# Substitutions in an antibody against the Obg OCT domain

The target is the OCT domain of the GTPase Obg from Pseudothermotoga lettingae: TKIEERFDFEIKKTQDGFEICGEQIDKWLSRYSLEQKDALERFLDTLERNGLSEKLKQMGAHDGDTVWIGQYSFEYKE

The starting antibody Fv: VH: QVQLVQSGAEVKKPGASVKVSCKASGYTSTSHAINWMRQAPGQGLEWMGWIYASTGATTYADKFQGRVTFTLDTSISTAYMELSRLRSDDTAVYYCARPKRGGLANVFDYWGQGTLVTVSS VL: DVVMTQSPLSLPVTLGQPASISCRSSQSLLTEKGNNYLHWYLQKPGQSPQLLIYLVSNRASGVPDRFSGSGSGTDFTLKISRVEAEDVGVYYCMQDKYGPYTFGQGTKLEIK

Here is the predicted structure of the unmutated complex.
């Protein structure tokens, strides 16, 4: 079975919800491609394919908790 | 209750600088972005850029690159916009605003009350 | 920069009648995933702008259902089914698909 190269990220719990971070996240945030919504939409798909919702659940996220990446946020849904 | 409260009106001469403050309250703002817009008298809205609180990263619209600086003092939940080498066409009401929570759109559901900056000889 | 062009720029309307505002962008605001990054704000006299509709057709909290939005790609429309006195102000469309974010020039709605 082919092992897909992982896209690593971390999640920090903050006073205002959860923040997605990590070395690869920092590289993406340092690039200006997130100013274009197509690129941002594809980036979030990549995070989801690499287990974003599962990690949030493991960290104790509940319906309605805020999740931050850069200047963007969304509400967690179970 | 979320509020963005800006500093008071300013009158400046051409060539000077102005620094407008924007204090956030009613939530922890250190995880949010603050956007800056301006509106010249009788004119429409113009986006100037943003600052992301967590990293201090900034983006400036090309028109303002080199003249504007956004900073943040997280200890007092206050963002600042400094515009230098002022010209008479910089006369405007300056607004801070934050993005709406949820979703990928940068839409602004909370705006400061505005700060009138008048640049006159 | 994406240029946002509104029509009309001045819109006198009789109370109780419908109103329609057009917004055209110089580039498509539609993403591959099918989202259009086009939004509407209202600035009432003497006030800061307020979010009215986001992503074409979603009403912001507290916005009455007489406001509706439609369109895709480069052509968008804001409609008010029955204009009320409190609707007076300047309406702006805005895009954030591309940086820098840009606003239309505004449409001033007045009661005639």
């Amino acid at each position: 079975t082919k092992i897909e190269e992982r896209f690593d990220f971390e999640i920090k719990k903050t006073q205002d919800g959860f923040e997605i971070c990590g070395e690869q996240i920092d590289k993406w945030l340092s690039r200006y491609s997130l100013e274009q919504k197509d690129a941002l939409e594809r980036f979030l798909d990549t995070l989801e394919r690499n287990g974003l919702s599962e990690k949030l659940k493991q960290m104790g996220a509940h319906d309605g908790d805020t999740v931050w990446i850069g200047q963007y946020s969304f509400e967690y849904k179970e | 209750q979320v509020q963005l409260v800006q500093s008071g009106a300013e009158v400046k001469k051409p060539g000077a600088s102005v620094k407008v403050s924007c204090k956030a309250s009613g939530y922890t703002s250190t995880s949010h972005a603050i956007n800056w817009m301006r509106q010249a008298p009788g004119q429409g809205l113009e986006w100037m850029g943003w600052i992301y609180a967590s990293t201090g990263a900034t983006t400036y619209a090309d028109k303002f690159q080199g003249r504007v600086t956004f900073t943040l003092d997280t200890s007092i939940s206050t963002a600042y916009m400094e515009l230098s080498r002022l010209r008479s066409d910089d006369t405007a009401v300056y607004y801070c605003a934050r993005p709406k929570r949820g979703g990928l759109a940068n839409v602004f559901d909370y705006w400061g009350q505005g700060t009138l900056v008048t640049v006159s000889s | 920069d994406v240029v946002m062009t509104q029509s009309p720029l001045s819109l006198p309307v009789t109370l109780g009648q419908p109103a329609s505002i057009s917004c055209r962008s110089s580039q498509s605001l539609l993403t591959e995933k099918g989202n259009n990054y086009l939004h509407w704000y209202l600035q009432k006299p003497g006030q800061s702008p307020q979010l009215l509709i986001y992503l074409v057709s979603n009403r912001a909290s507290g916005v009455p259902d007489r406001f509706s939005g439609s369109g895709s790609g480069t052509d968008f429309t804001l409609k008010i089914s029955r204009v009320e006195a409190e609707d007076v102000g300047v309406y702006y469309c805005m895009q954030d698909k591309y940086g820098p974010y840009t606003f239309g020039q505004g449409t001033k709605l007045e009661i005639k």

The site combines a charged target helix (K37, D38, E41, R42, D45), nearby loops, and strands bearing E19, W68 and S73. The light chain mainly faces the helix, while the heavy chain covers the strands and reaches target L40 and L44.

Numbering is sequential along each chain, and each trial modifies the baseline, the best design so far. All structures, gains, losses and neutral effects are computational estimates, not measurements.

## Heavy-chain H32Y+K100Q+L104F

What happens to binding when the antibody carries these substitutions?

Predicted binding stays about level. Heavy-chain F104 keeps leucine's helix contacts and adds target Y72 and F74, but the pose shifts and heavy-chain positions 31 and 32 leave target W68. The new Y32 and Q100 only graze target Q71. The baseline stays.

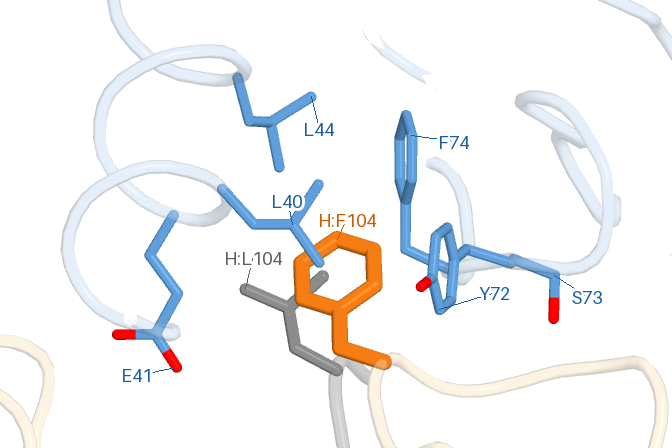
Heavy-chain L104F beside target L40, L44, Y72 and F74, with the old side chain gray, the new one orange and target residues blue. In every panel, a dashed line is a polar contact in that particular model; a bond that most other predictions lack is treated as absent in the text.

## Heavy-chain S31Y and light-chain D96Q+K97R

Should this variant be considered a downgrade?

Yes, a predicted downgrade, and it is dropped. Heavy-chain Y31 gains a hydrogen bond to target E19, and light-chain R97 preserves the salt bridge to target D38. Neutral light-chain Q96, however, loses aspartate's salt bridge to target K37, a plausible cause.

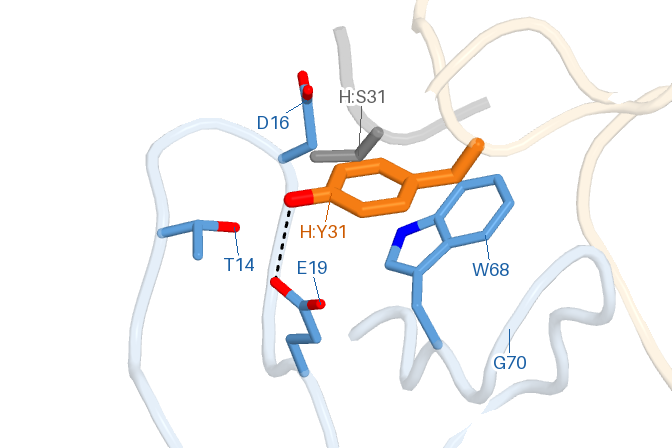
Heavy-chain S31Y beside target D16, E19 and W68.

## Heavy-chain P99N+L104W and light-chain Y101S

Does this combination improve or worsen binding?

Neither; the prediction looks neutral. Heavy-chain N99 rests against target Q71, and heavy-chain W104 trades target E41 for I69, Y72 and F74. Light-chain position 101 remains peripheral. Losses elsewhere, including a hydrogen bond to target S73, may offset the added packing. The baseline stands.

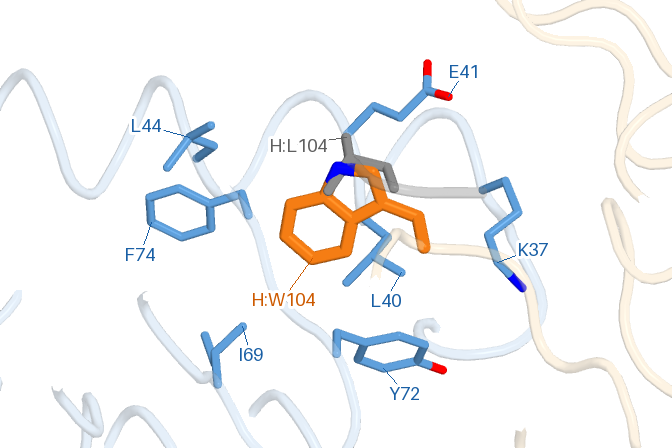
Heavy-chain L104W among target L40, L44, I69, Y72 and F74.

## Heavy-chain S31N+R101A

Is this a better binder, a worse one, or equivalent?

A slightly better binder, as modelled, and the new baseline. Heavy-chain A101 gives up arginine's hydrogen bond to target T66 and lies against target W68, which heavy-chain position 31 still touches. A small nonpolar group may suit that ring.

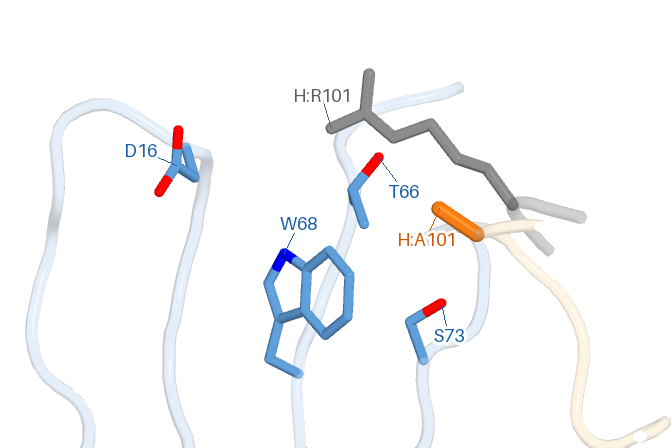
Heavy-chain R101A near target T66 and W68.

## Heavy-chain W50L and light-chain T31R

Does this pair leave binding unchanged?

No, predicted binding falls sharply, and the pair is discarded. Heavy-chain L50 still meets target Q71. Light-chain R31 forms a salt bridge with target E41 but loses threonine's contacts with target K37 and D38, while light-chain E32 loses its backbone bond to the latter. Arginine may be too long here, despite its complementary charge.

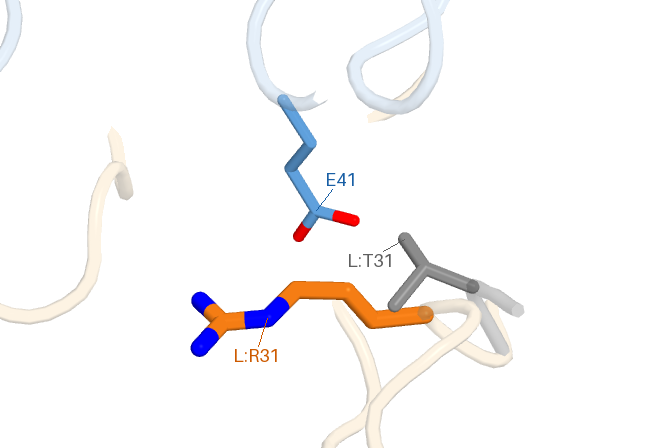
Light-chain T31R near target E41, with the old binder overlaid on the new pose.

## Heavy-chain T28R and light-chain T31Y

Do these substitutions make the antibody stickier?

No, it is predicted to be far less sticky, so neither is kept. In the baseline, heavy-chain T28 only brushes target D16, whereas light-chain T31 nestles against the helix and hydrogen-bonds to target E41. Tyrosine might crowd that spot, but the variant's placement is too uncertain for contacts to explain the result.

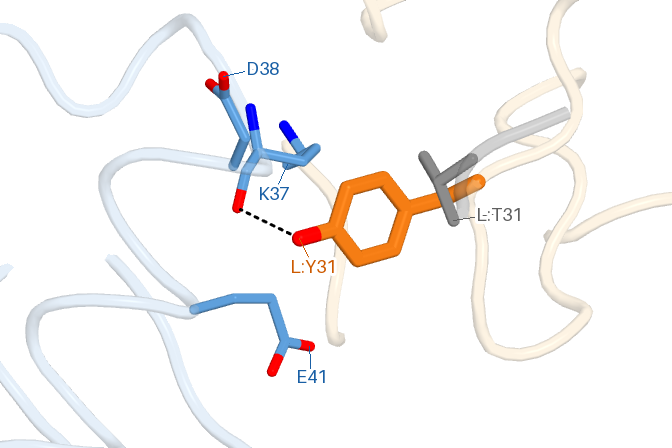
Light-chain T31Y with target K37, D38 and E41, the old binder overlaid on the new pose.

## Heavy-chain S54K and light-chain K97A+G99S

What happens to binding with these substitutions?

Predicted binding improves, and all three enter the baseline. Heavy-chain position 54, previously without a stable partner, now forms a salt bridge with target E19. Light-chain S99 adds packing against target E35. These gains apparently outweigh the salt bridge to target D38 lost by light-chain A97, whose backbone still bonds to target K37.

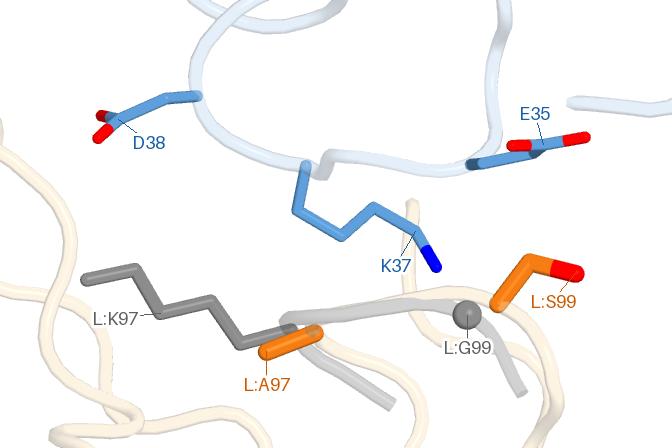
Light-chain K97A+G99S beside target E35, K37 and D38.

## Heavy-chain N31F and light-chain D96W

Is this variant a step down from the baseline?

Yes, a computed step down, so it is set aside. Light-chain W96 reaches target L34, L40 and Y72 but sacrifices the salt bridge to target K37. Heavy-chain F31 leaves target W68, and heavy-chain K54 loses target E19. Added hydrophobic contact seems a poor exchange for these interactions.

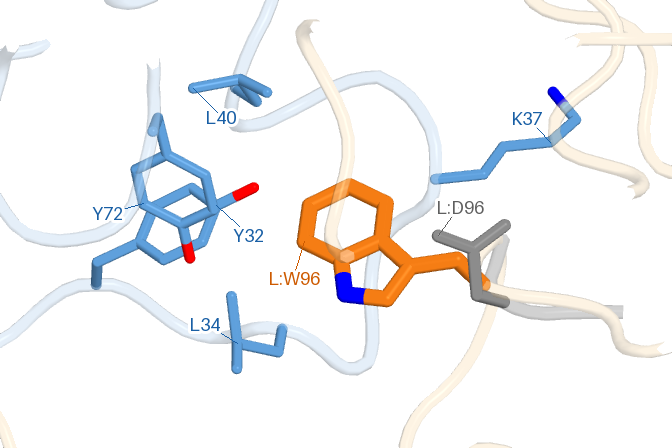
Light-chain D96W among target L34, K37, L40 and Y72.

## Heavy-chain A33L and light-chain Y37D+A97Y

Does this set strengthen or weaken binding?

It greatly weakens predicted binding and is not retained. Light-chain D37 swaps a hydrogen bond to target E41 for a salt bridge with target K37, light-chain Y97 bonds to target D38, and heavy-chain L33 adds target L34. Yet heavy-chain W50 loses target Q71 and heavy-chain L104 loses target L40, suggesting a disturbed fit.

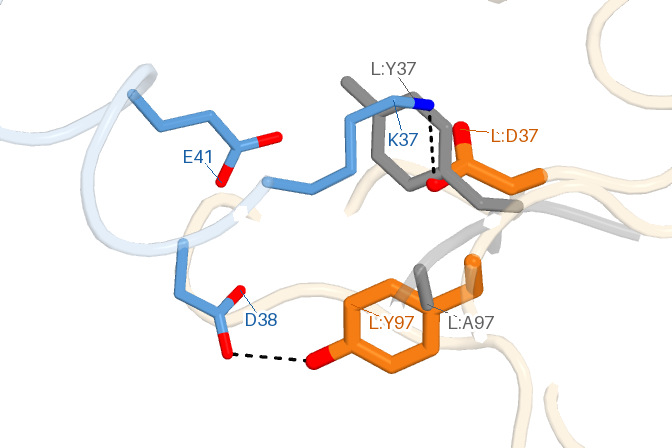
Light-chain Y37D+A97Y beside target K37, D38 and E41.

## Heavy-chain P99K+G103T+D109A

How does this binder rate: better, worse or equivalent?

Better, by prediction, and it becomes the baseline. Unlike proline, heavy-chain K99 reaches target Q71 and hydrogen-bonds to it. Heavy-chain T103 keeps the backbone pairing with target S73, and heavy-chain position 109 still has no lasting contact. Lysine offers the most visible explanation, but its contribution is not isolated.

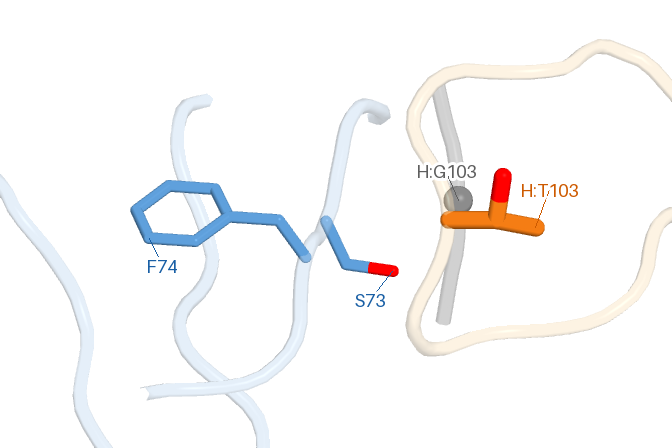
Heavy-chain G103T alongside target S73 and F74.

## Heavy-chain N31S+N106G

Is binding unchanged by this pair?

Yes, computed binding is essentially unchanged, and the baseline stays. Heavy-chain S31 retains target W68 and adds a hydrogen bond to target D16, while heavy-chain position 106 still only skims target K37. Heavy-chain K54 now approaches target K12, and their like charges may cancel any gain.

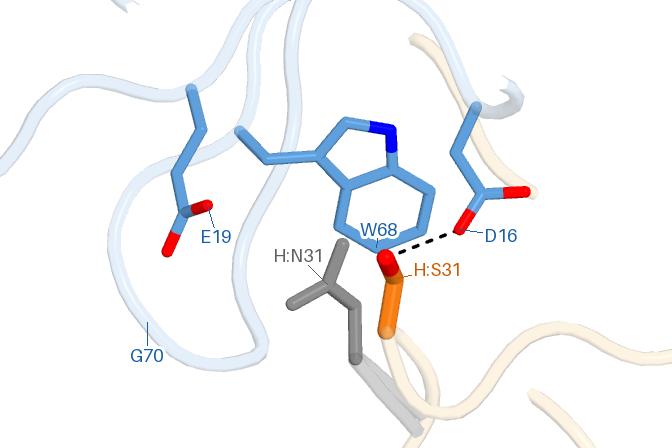
Heavy-chain N31S near target D16 and W68.

## Light-chain Y37P+S99G

Is the antibody stickier with these substitutions?

Yes, slightly stickier in the prediction, and both carry forward. Light-chain P37 keeps contact with target K37 but loses the hydrogen bond to target E41, and light-chain G99 loosens against target E35. The benefit may be indirect: heavy-chain W47 and T59 now meet target L34, and the threonine bonds to target S33.

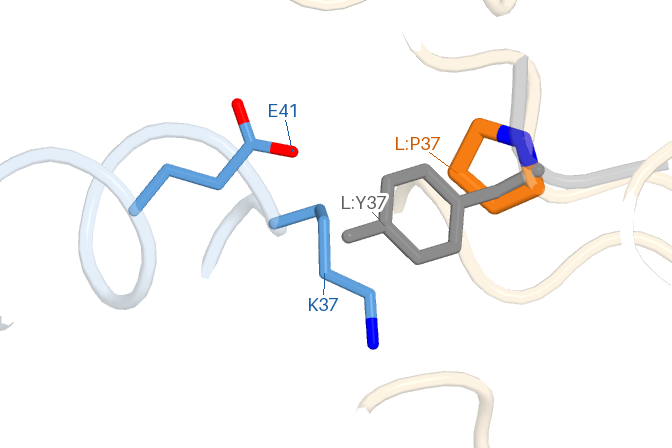
Light-chain Y37P beside target K37 and E41.

## Heavy-chain K99I+A101P and light-chain G99S

What becomes of binding with this combination?

Predicted binding deteriorates severely, so the baseline holds. Heavy-chain I99 cannot supply lysine's hydrogen bond to target Q71. Heavy-chain P101 still touches target W68 but may constrain its loop. Light-chain S99 regains target E35, while heavy-chain W47 and T59 lose their respective links to target L34 and S33.

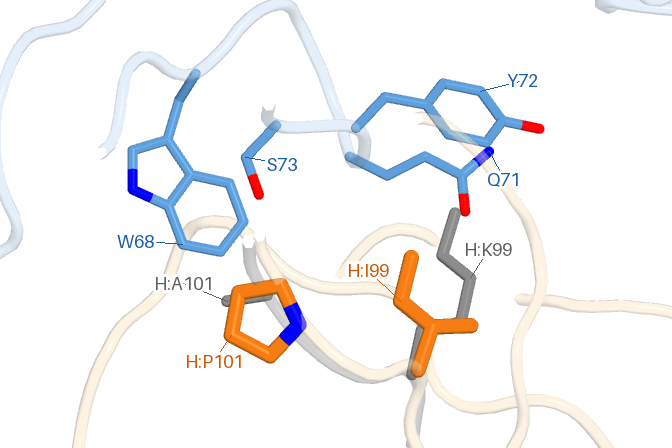
Heavy-chain K99I+A101P near target W68, Q71 and Y72.

## Heavy-chain T59L+K100Q and light-chain A97T

Does this variant count as a downgrade?

Yes, a modelled downgrade, and it is not adopted. Heavy-chain L59 lacks threonine's hydroxyl and moves from target S33 and L34 to E35, plausibly explaining the decline. Heavy-chain Q100 remains without a regular partner, and light-chain T97 preserves the backbone bond to target K37.

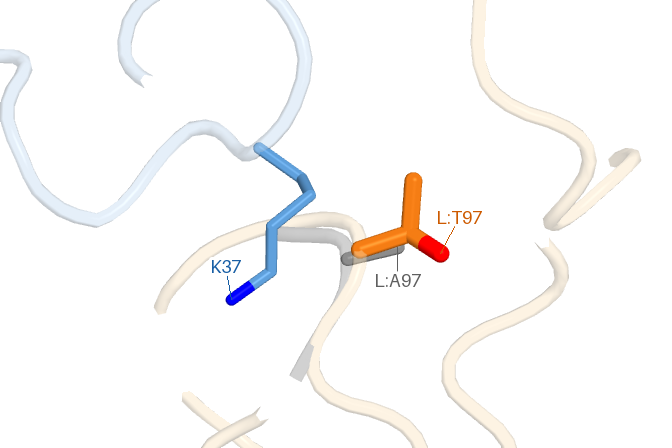
Light-chain A97T beside target K37.

## The resulting design

Which design comes out best?

It carries heavy-chain S31N+S54K+P99K+R101A+G103T+D109A and light-chain Y37P+K97A, and is predicted to bind far better than the start, with a confidently modelled interface: VH: QVQLVQSGAEVKKPGASVKVSCKASGYTSTNHAINWMRQAPGQGLEWMGWIYAKTGATTYADKFQGRVTFTLDTSISTAYMELSRLRSDDTAVYYCARKKAGTLANVFAYWGQGTLVTVSS VL: DVVMTQSPLSLPVTLGQPASISCRSSQSLLTEKGNNPLHWYLQKPGQSPQLLIYLVSNRASGVPDRFSGSGSGTDFTLKISRVEAEDVGVYYCMQDAYGPYTFGQGTKLEIK

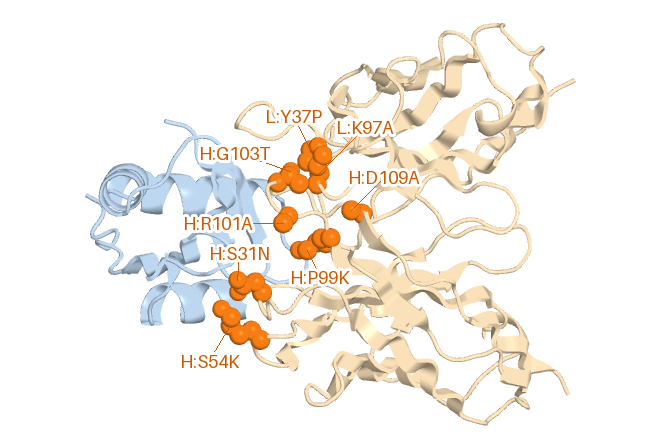
The final complex, with the target pale blue, the antibody pale orange and side chains that differ from the start as orange spheres.

What does this target want from a binder?

Along the strands and adjoining loop, the predictions favor heavy-chain lysines at 54 and 99 for target E19 and Q71, small heavy-chain A101 against target W68, and backbone pairing with target S73. Heavy-chain position 104 suits a hydrophobic residue, though variants with aromatics there show no advantage over leucine. Heavy-chain T59 offers target S33 a hydroxyl.

At the helix, they favor compact, polar light-chain T31 for target E41 and acidic light-chain D96 for target K37, with light-chain E32 and K33 complementing target R42 and D45.

Because substitutions come in groups, these preferences are inferences. The predictions argue against bulk at light-chain 31, removing the charge at light-chain 96, and nonpolar replacements for heavy-chain T59 or K99. They favor adding polar contacts while preserving the existing fit.